Scientist: What kind of surface does the binder cover on this archaeal TerB family tellurite resistance protein?

Colleague: It covers several helices and their adjoining loops, where exposed methionines and aromatic rings lie among polar and charged groups. Every structure and binding change here comes from a computational assessment of predicted interfaces, with nothing measured.

Scientist: The target sequence is: MALEPSRGLYLYLRTLNEALGDGIVTNDEAQILKVLANALGVRPSETAECLSVARGESVNPFDELEEDYSGHRMGDVTTYQTALIAALDDEVISEDEWSMLNSLRTLIGLQKDQHTMIEEAIRSMEDVDRTGLRRIERLNRFNTVCPY

The starting minibinder, 63 residues with two helices joined by a loop, is: NKLKELLYQEFDQQFYGKLPLLIENGVDFDDEEDVEKMKKKYEKLKKEYEKEFEKRLKEVESQ

Predicted starting complex, target first:
């Protein structure tokens, strides 16, 4: 099955590559990847093929397109926010989660002080507010109502 | 063009990364009045920031 290049697929695949490194996706990394797939609109059939690509078993759809997809695109901050909220679920970001987050941050061109601003904004949100919704659900609904 | 891209990144990061999280707290997304109030506040802030961003973009383009 051939993957069609898209911004969402590019970010997902690059983050998956970082998580795999030389071996195994940890449980913490898998949780972030699951949230990212949903946020980026990457379907289950596409995530399976992305894994095949990341293992070198299938052709990478971005092999000749990396320069076209490098750099920052409008909306990338919301992708990073989503990954960071997922990583903060248990209040402690593991080393493996940090490696993925730093890779994603660098990939989209965000600086460390921009990360700090985003983390502080997320930490100022109640985990579950008076309406019963988790932070990630509130962010998703805001983005639906106030699209970018 | 490189400078323009940096300005767009700054807009994306400063506005979208911070303001939506600050505005969302306590909104009842099942209440149409609450949602509309949030949208109006957001759009007003966005318009104010866009005006300042456009001024800065014009200053860069004139150099």
């Amino acid at each position: 099955m051939a993957l069609e290049p898209s911004r969402g697929l590019y970010l997902y695949l690059r983050t998956l590559n970082e998580a795999l490194g030389d071996g195994i996706v940890t449980n913490d990394e898998a949780q972030i990847l699951k949230v990212l797939a949903n946020a980026l609109g990457v379907r289950p059939s596409e995530t399976a093929e992305c894994l095949s690509v990341a293992r070198g078993e299938s052709v990478n759809p971005f092999d000749e397109l990396e320069e076209d997809y490098s750099g920052h695109r409008m909306g990338d901050v919301t992708t990073y926010q989503t990954a960071l909220i997922a990583a903060l679920d248990d209040e402690v970001i593991s080393e493996d989660e940090w490696s993925m987050l730093n890779s994603l941050r660098t990939l989209i061109g965000l600086q460390k002080d921009q990360h700090t601003m985003i983390e502080e904004a997320i930490r100022s949100m109640e985990d579950v507010d008076r309406t019963g919704l988790r932070r990630i659900e509130r962010l998703n609904r805001f983005n639906t109502v106030c699209p970018y | 063009n490189k400078l323009k891209e940096l300005l767009y990144q700054e807009f994306d990061q400063q506005f979208y990364g911070k303001l939506p999280l600050l505005i969302e707290n306590g909104v009842d997304f099942d209440d149409e009045e609450d949602v509309e109030k949030m949208k109006k506040k957001y759009e007003k802030l966005k318009k104010e920031y866009e005006k300042e961003f456009e001024k800065r973009l014009k200053e860069v383009e004139s150099q």

Each step makes replacements in the parent sequence, meaning the best binder so far. The first is D30E, where the loop aspartate forms a salt bridge with target R141. Does it represent an improvement in predicted binding?

Colleague: No, it is neither better nor worse. Glutamate keeps the charge and the salt bridge, so the extra length seems to be tolerated. The parent sequence keeps D30.

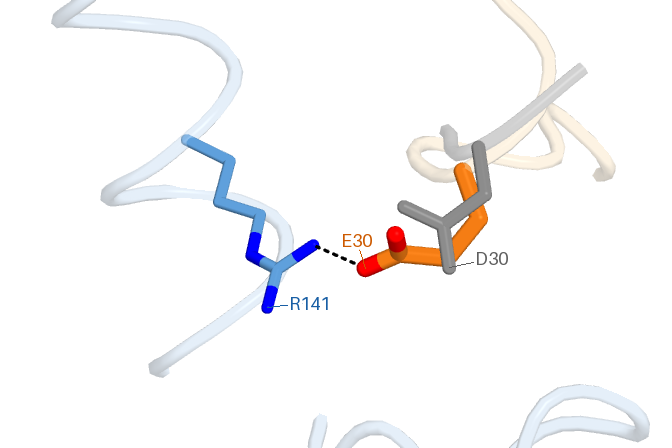
D30E is shown beside target R141, with the old side chain gray, the new one orange and target residues blue. Here and below, any dashes link polar atoms that lie close in one sampled model; the text follows the consensus of the predictions, so the two can differ.

Scientist: Binder L22 has no consistent target contact, the G26 backbone hydrogen-bonds to target R130, and D28 grazes target T131. Are L22V, G26S and D28L together likely to harm binding?

Colleague: Yes, the predicted harm is large, and the binder cannot be placed reliably. Losing a flexible glycine might distort the loop, but the replacements cannot be judged separately.

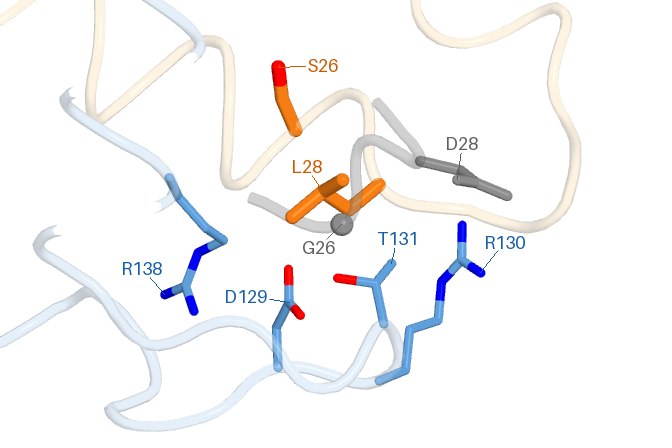
D28L and G26S are laid onto the earlier design's pose near target D129, R130, T131 and R138.

Scientist: Take F11K, Y16W and M38Y. F11 rests on target M74, Y16 on target T78 and Y148, and M38 on target F142 and V145. Is this variant a stronger binder than the parent sequence?

Colleague: No, it is predicted to be far weaker, with no dependable pose. Adding charge at one hydrophobic contact while enlarging other side chains may spoil the fit.

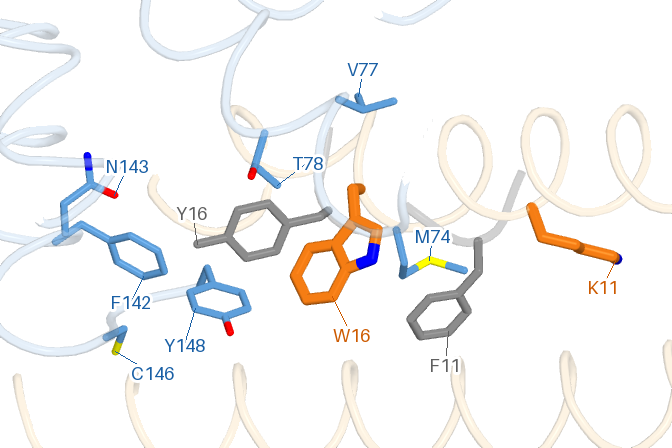
Y16W and F11K appear with target residues including M74, T78 and Y148.

Scientist: Binder L21 touches target A121 and M125, F29 meets target R138, R141 and F142, and Y42 meets target F142 and C146. Do L21S, F29M and Y42F improve binding?

Colleague: No, they bring a large predicted regression. The binder's placement becomes uncertain, perhaps because serine and methionine offer less hydrophobic surface than the residues they replace.

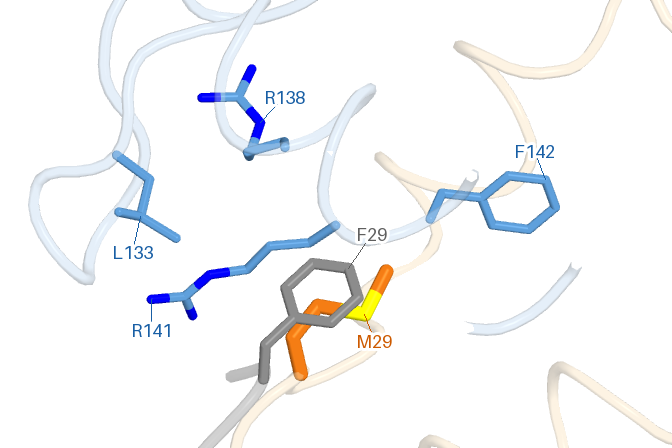
F29M is shown with target L133, R138, R141 and F142.

Scientist: What about F29R with M38I? Both original residues lean on target F142, with F29 also against target R138 and R141. Is that likely to be harmful?

Colleague: Yes, it is expected to be very harmful. No convincing complex emerges. An arginine could be repelled by the target arginines, though M38I may contribute too.

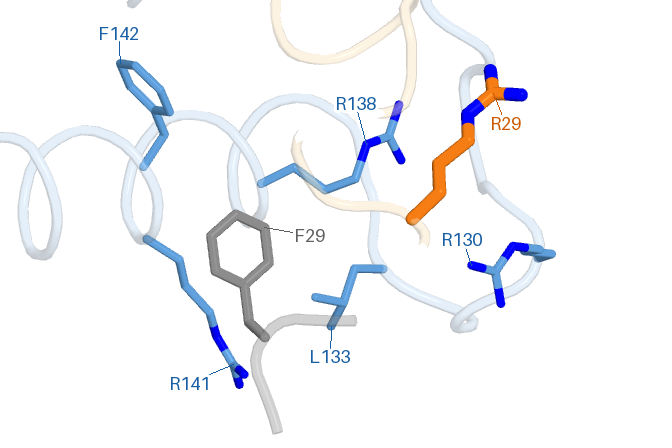
F29R is laid onto the earlier design's pose near target R138, R141 and F142.

Scientist: K39, on the binder's second helix, lies against target V145. Is the K39I variant a stronger binder?

Colleague: No, it is predicted to be equivalent. Isoleucine still touches target V145, apparently doing what the lysine's carbon chain does. Binder M38 loses that contact while Y16 gains target M74, and K39 stays.

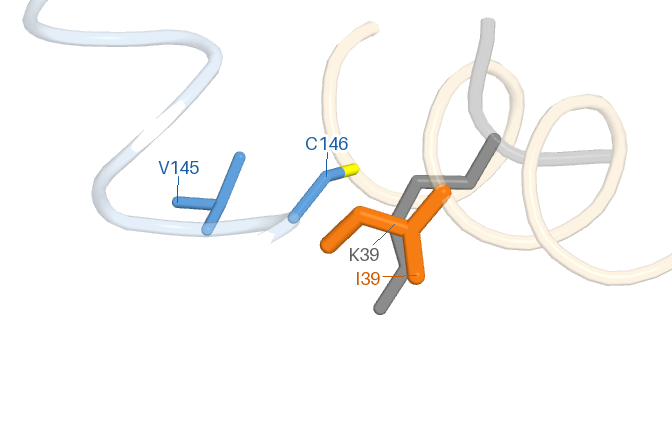
K39I is shown with target V145 and C146.

Scientist: Binder E5 only brushes target G71 and H72, while F29 sits against target R138, R141 and F142. Does E5D with F29I represent an improvement?

Colleague: No, computed binding regresses sharply, and there is no trustworthy pose. Each variant lacking F29 fares badly, which suggests its flat ring matters, although none changes it alone.

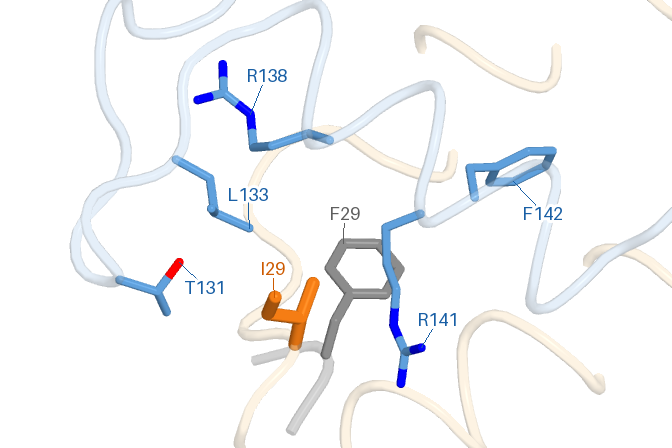
F29I appears among target T131, L133, R138, R141 and F142.

Scientist: Binder D12 hydrogen-bonds to target H72 and the G75 backbone, and Y16 contacts target T78 and Y148. Is D12E with Y16F likely to be harmful?

Colleague: No, the prediction is neutral. E12 keeps those bonds and adds the target D76 and V77 backbones, while F16 shifts to target V77 and Q81. Binder G17 loses its bond to target Q81, so gains and losses may cancel. Neither replacement is kept.

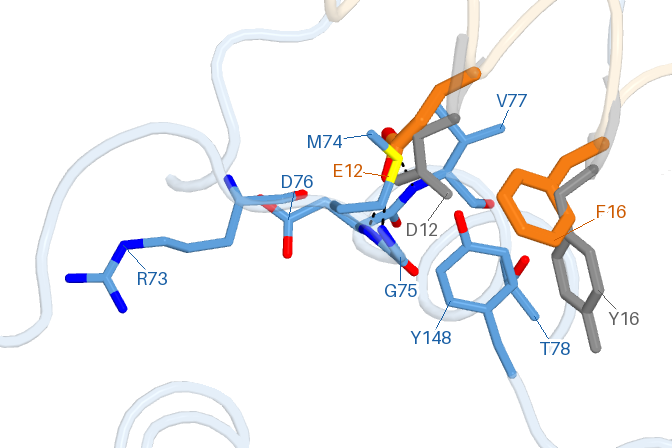
D12E and Y16F are shown beside target R73 through T78 and Y148.

Scientist: E24, near the end of the binder's first helix, rests on target F142. Is the E24W variant a stronger binder than the parent sequence?

Colleague: Yes, it is predicted to be stronger, and it becomes the parent sequence. Tryptophan reaches target I85, R138 and L139 as well as F142. This largely hydrophobic patch probably suits a nonpolar side chain better than a carboxylate.

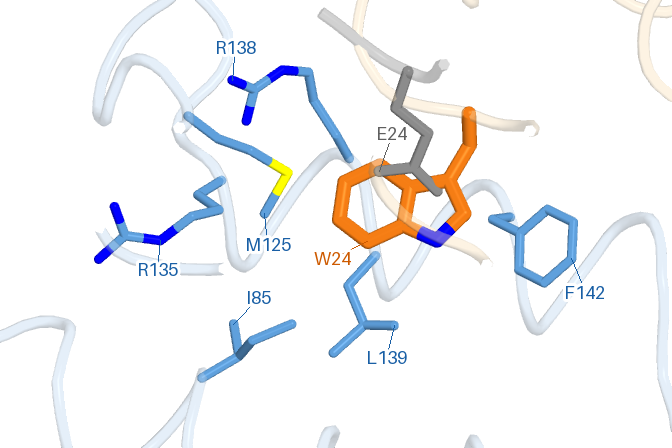
E24W appears with target residues including I85, R138, L139 and F142.

Scientist: Binder P20 now touches target Q81 and M125, and W24 occupies that patch. Does P20K with W24L improve binding?

Colleague: No, it is a predicted regression. Both new residues contact only target F142. The smaller leucine may cover too little here, or lysine may disturb the local fit; this pairing cannot distinguish them.

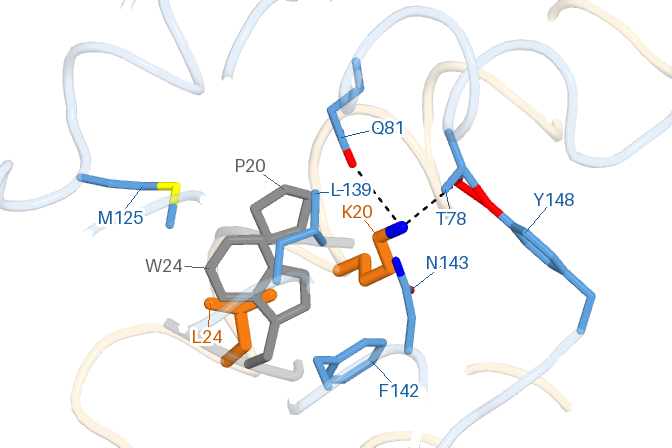
W24L and P20K are shown with target residues including Q81, M125, L139 and F142.

Scientist: Binder Q13 now only skims target V77, Q114, M117 and I118, and K18 hardly reaches target Q81. Are Q13F and K18V likely to be harmful?

Colleague: No, they are predicted to be beneficial, and both join W24 in the parent sequence. F13 settles against target Q114, M117 and I118, and V18 against target M117, I118 and A121. Together they plausibly bury that helix's hydrophobic face better.

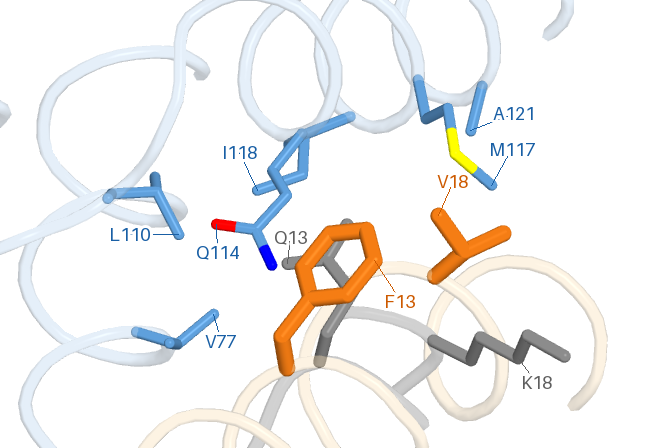
Q13F and K18V appear with target residues including Q114, M117, I118 and A121.

Scientist: Consider D12L with W24Y. D12 hydrogen-bonds to target H72 and the backbone from G75 to V77, while W24 covers target M125, R138, L139 and F142. Is this a stronger binder?

Colleague: No, modelled binding is much weaker. Tyrosine preserves the tryptophan's contacts, but L12 touches only target M74, and binder Q9 loses its bonds to target G109 and Q114. Leucine's side chain cannot hydrogen-bond, making it the likelier cause, though it is not isolated.

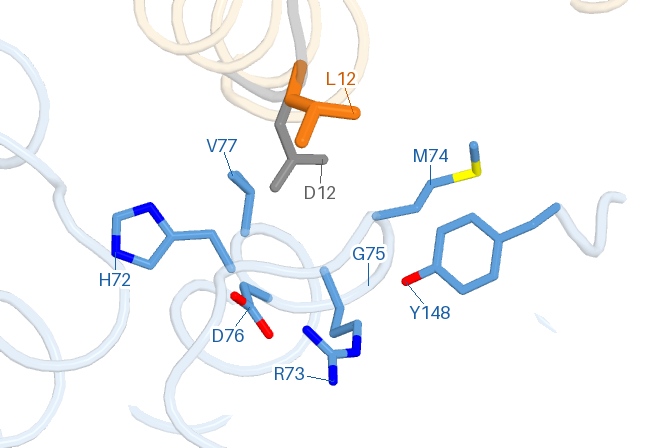
D12L is shown beside target H72 through V77 and Y148.

Scientist: D28, in the binder's loop, makes only glancing contact with target T131. Does D28Q alone represent an improvement?

Colleague: No, the predicted regression is large. Glutamine reaches target R130, but binder D30 loses its salt bridge to target R141. The aspartate may help shape the loop or supply useful negative charge near the target's arginines.

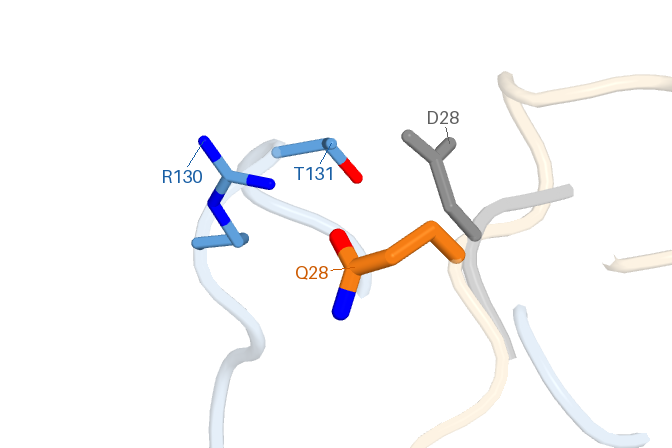
D28Q is shown with target R130 and T131.

Scientist: Binder Y16 lies against target Y148, and its backbone hydrogen-bonds to target Q81. Is Y16L likely to be harmful?

Colleague: Yes, it is predicted to be very harmful. Leucine retains both interactions, so the local contacts do not explain it. Binder V18 does lose target M117, I118 and A121, hinting that the ring helps seat the helix.

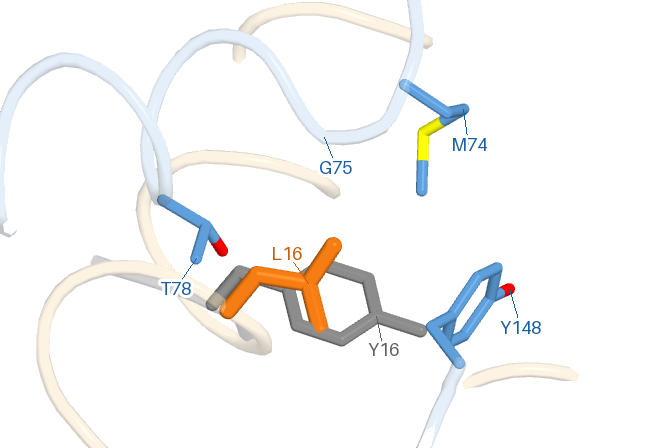
Y16L appears with target M74, G75, T78 and Y148.

Scientist: Binder E5 bonds to the target H72 backbone, M38 touches target F142 and V145, and F53 touches target M74. Do E5F, M38F and F53I make a stronger binder?

Colleague: No, it is expected to be far weaker, and its position on the target is unresolved. A lost hydrogen bond, crowding or altered packing between the binder's helices could each contribute.

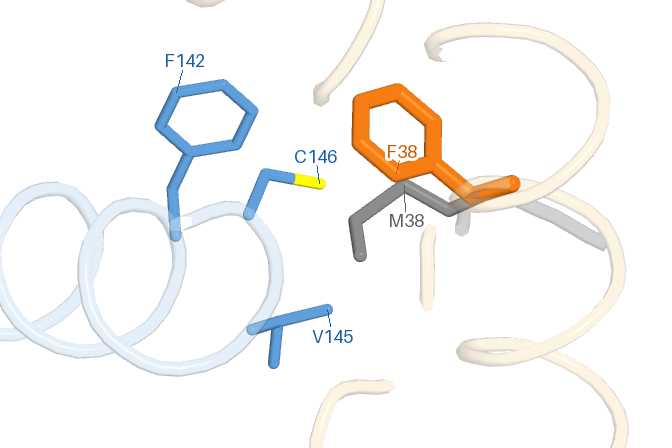
M38F is shown with target F142, V145 and C146.

Scientist: Take F13Q, Y16F and W24L. F13 contacts target Q114, M117 and I118, Y16 meets target Q81 and Y148, and W24 covers target M125, R138, L139 and F142. Is the combination an improvement?

Colleague: Yes, predicted binding improves, and this becomes the parent sequence. The restored Q13 touches target L110 and bonds to the target Q114 backbone, F16 adds target M74, and L24 holds target R138, L139 and F142. Binder L21 also gains target A121 and L139, so the helix may sit more snugly. No single replacement earns the credit, especially as Y16F and W24L each appear earlier in pairs that bring no gain.

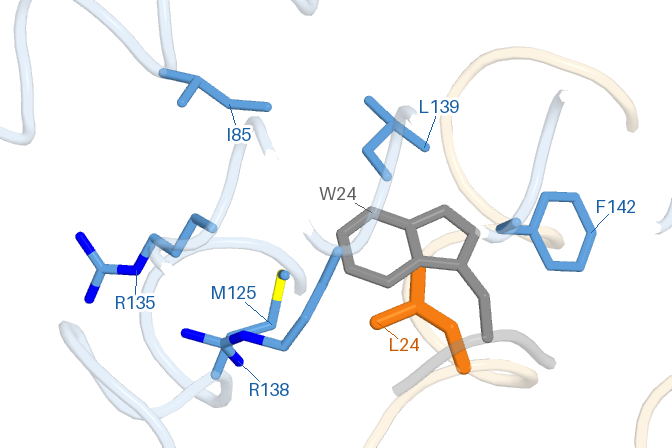
W24L appears with target residues including M125, R138, L139 and F142.

Scientist: Binder F11 rests on target M74, and L21 nestles among target Q81, A121, M125 and L139. Are F11Y and L21Y likely to be harmful?

Colleague: Yes, the computed loss is large. Y11 hydrogen-bonds to target Y148 and Y21 to target Q81, but binder Q13 and G17 lose their bonds to target Q114 and Q81, respectively. The bulkier Y21 may push the helix out of place.

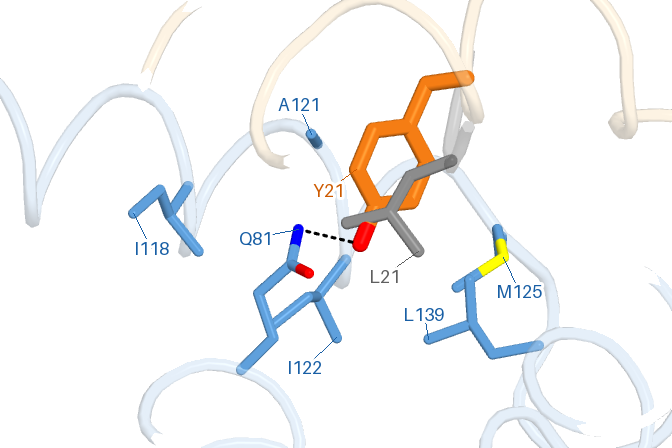
L21Y is shown among target Q81, I118, A121, I122, M125 and L139.

Scientist: Which design comes out best overall?

Colleague: It is the one carrying Y16F, K18V and E24L relative to the start. Its predicted binding is far better, and its interface is modelled with confidence. Its sequence is: NKLKELLYQEFDQQFFGVLPLLILNGVDFDDEEDVEKMKKKYEKLKKEYEKEFEKRLKEVESQ

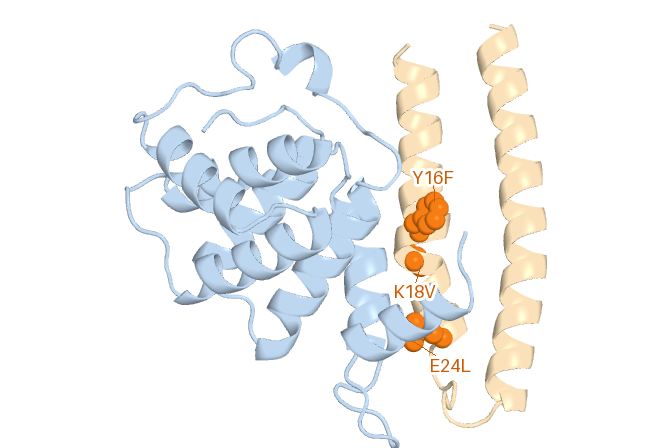
The whole final complex shows the target in pale blue and the binder in pale orange, with side chains that differ from the start as orange spheres.

Scientist: So what does this target want from a binder?

Colleague: The predictions favor a first helix with polar anchors followed by hydrophobic contacts. An acidic residue at binder position 12 bonds to target H72 and the nearby backbone, while Q9 and Q13 engage target Q114. Position 16 suits phenylalanine or tyrosine against target Y148. Valine at 18 meets target M117 and I118, leucine at 21 fits by target A121 and M125, and position 24 suits tryptophan or, in the final context, leucine near target L139 and F142. Beyond that helix, they favor keeping binder F29, M38 and Y42 around target F142, and D28 in the loop.

The clearest things to avoid are leucine at binder position 16 and glutamine at 28. Combined replacements also argue, less directly, against losing the acid at 12 or the ring at 29, and against serine or tyrosine at 21. New hydrogen bonds do not guarantee better predicted binding when existing ones are displaced.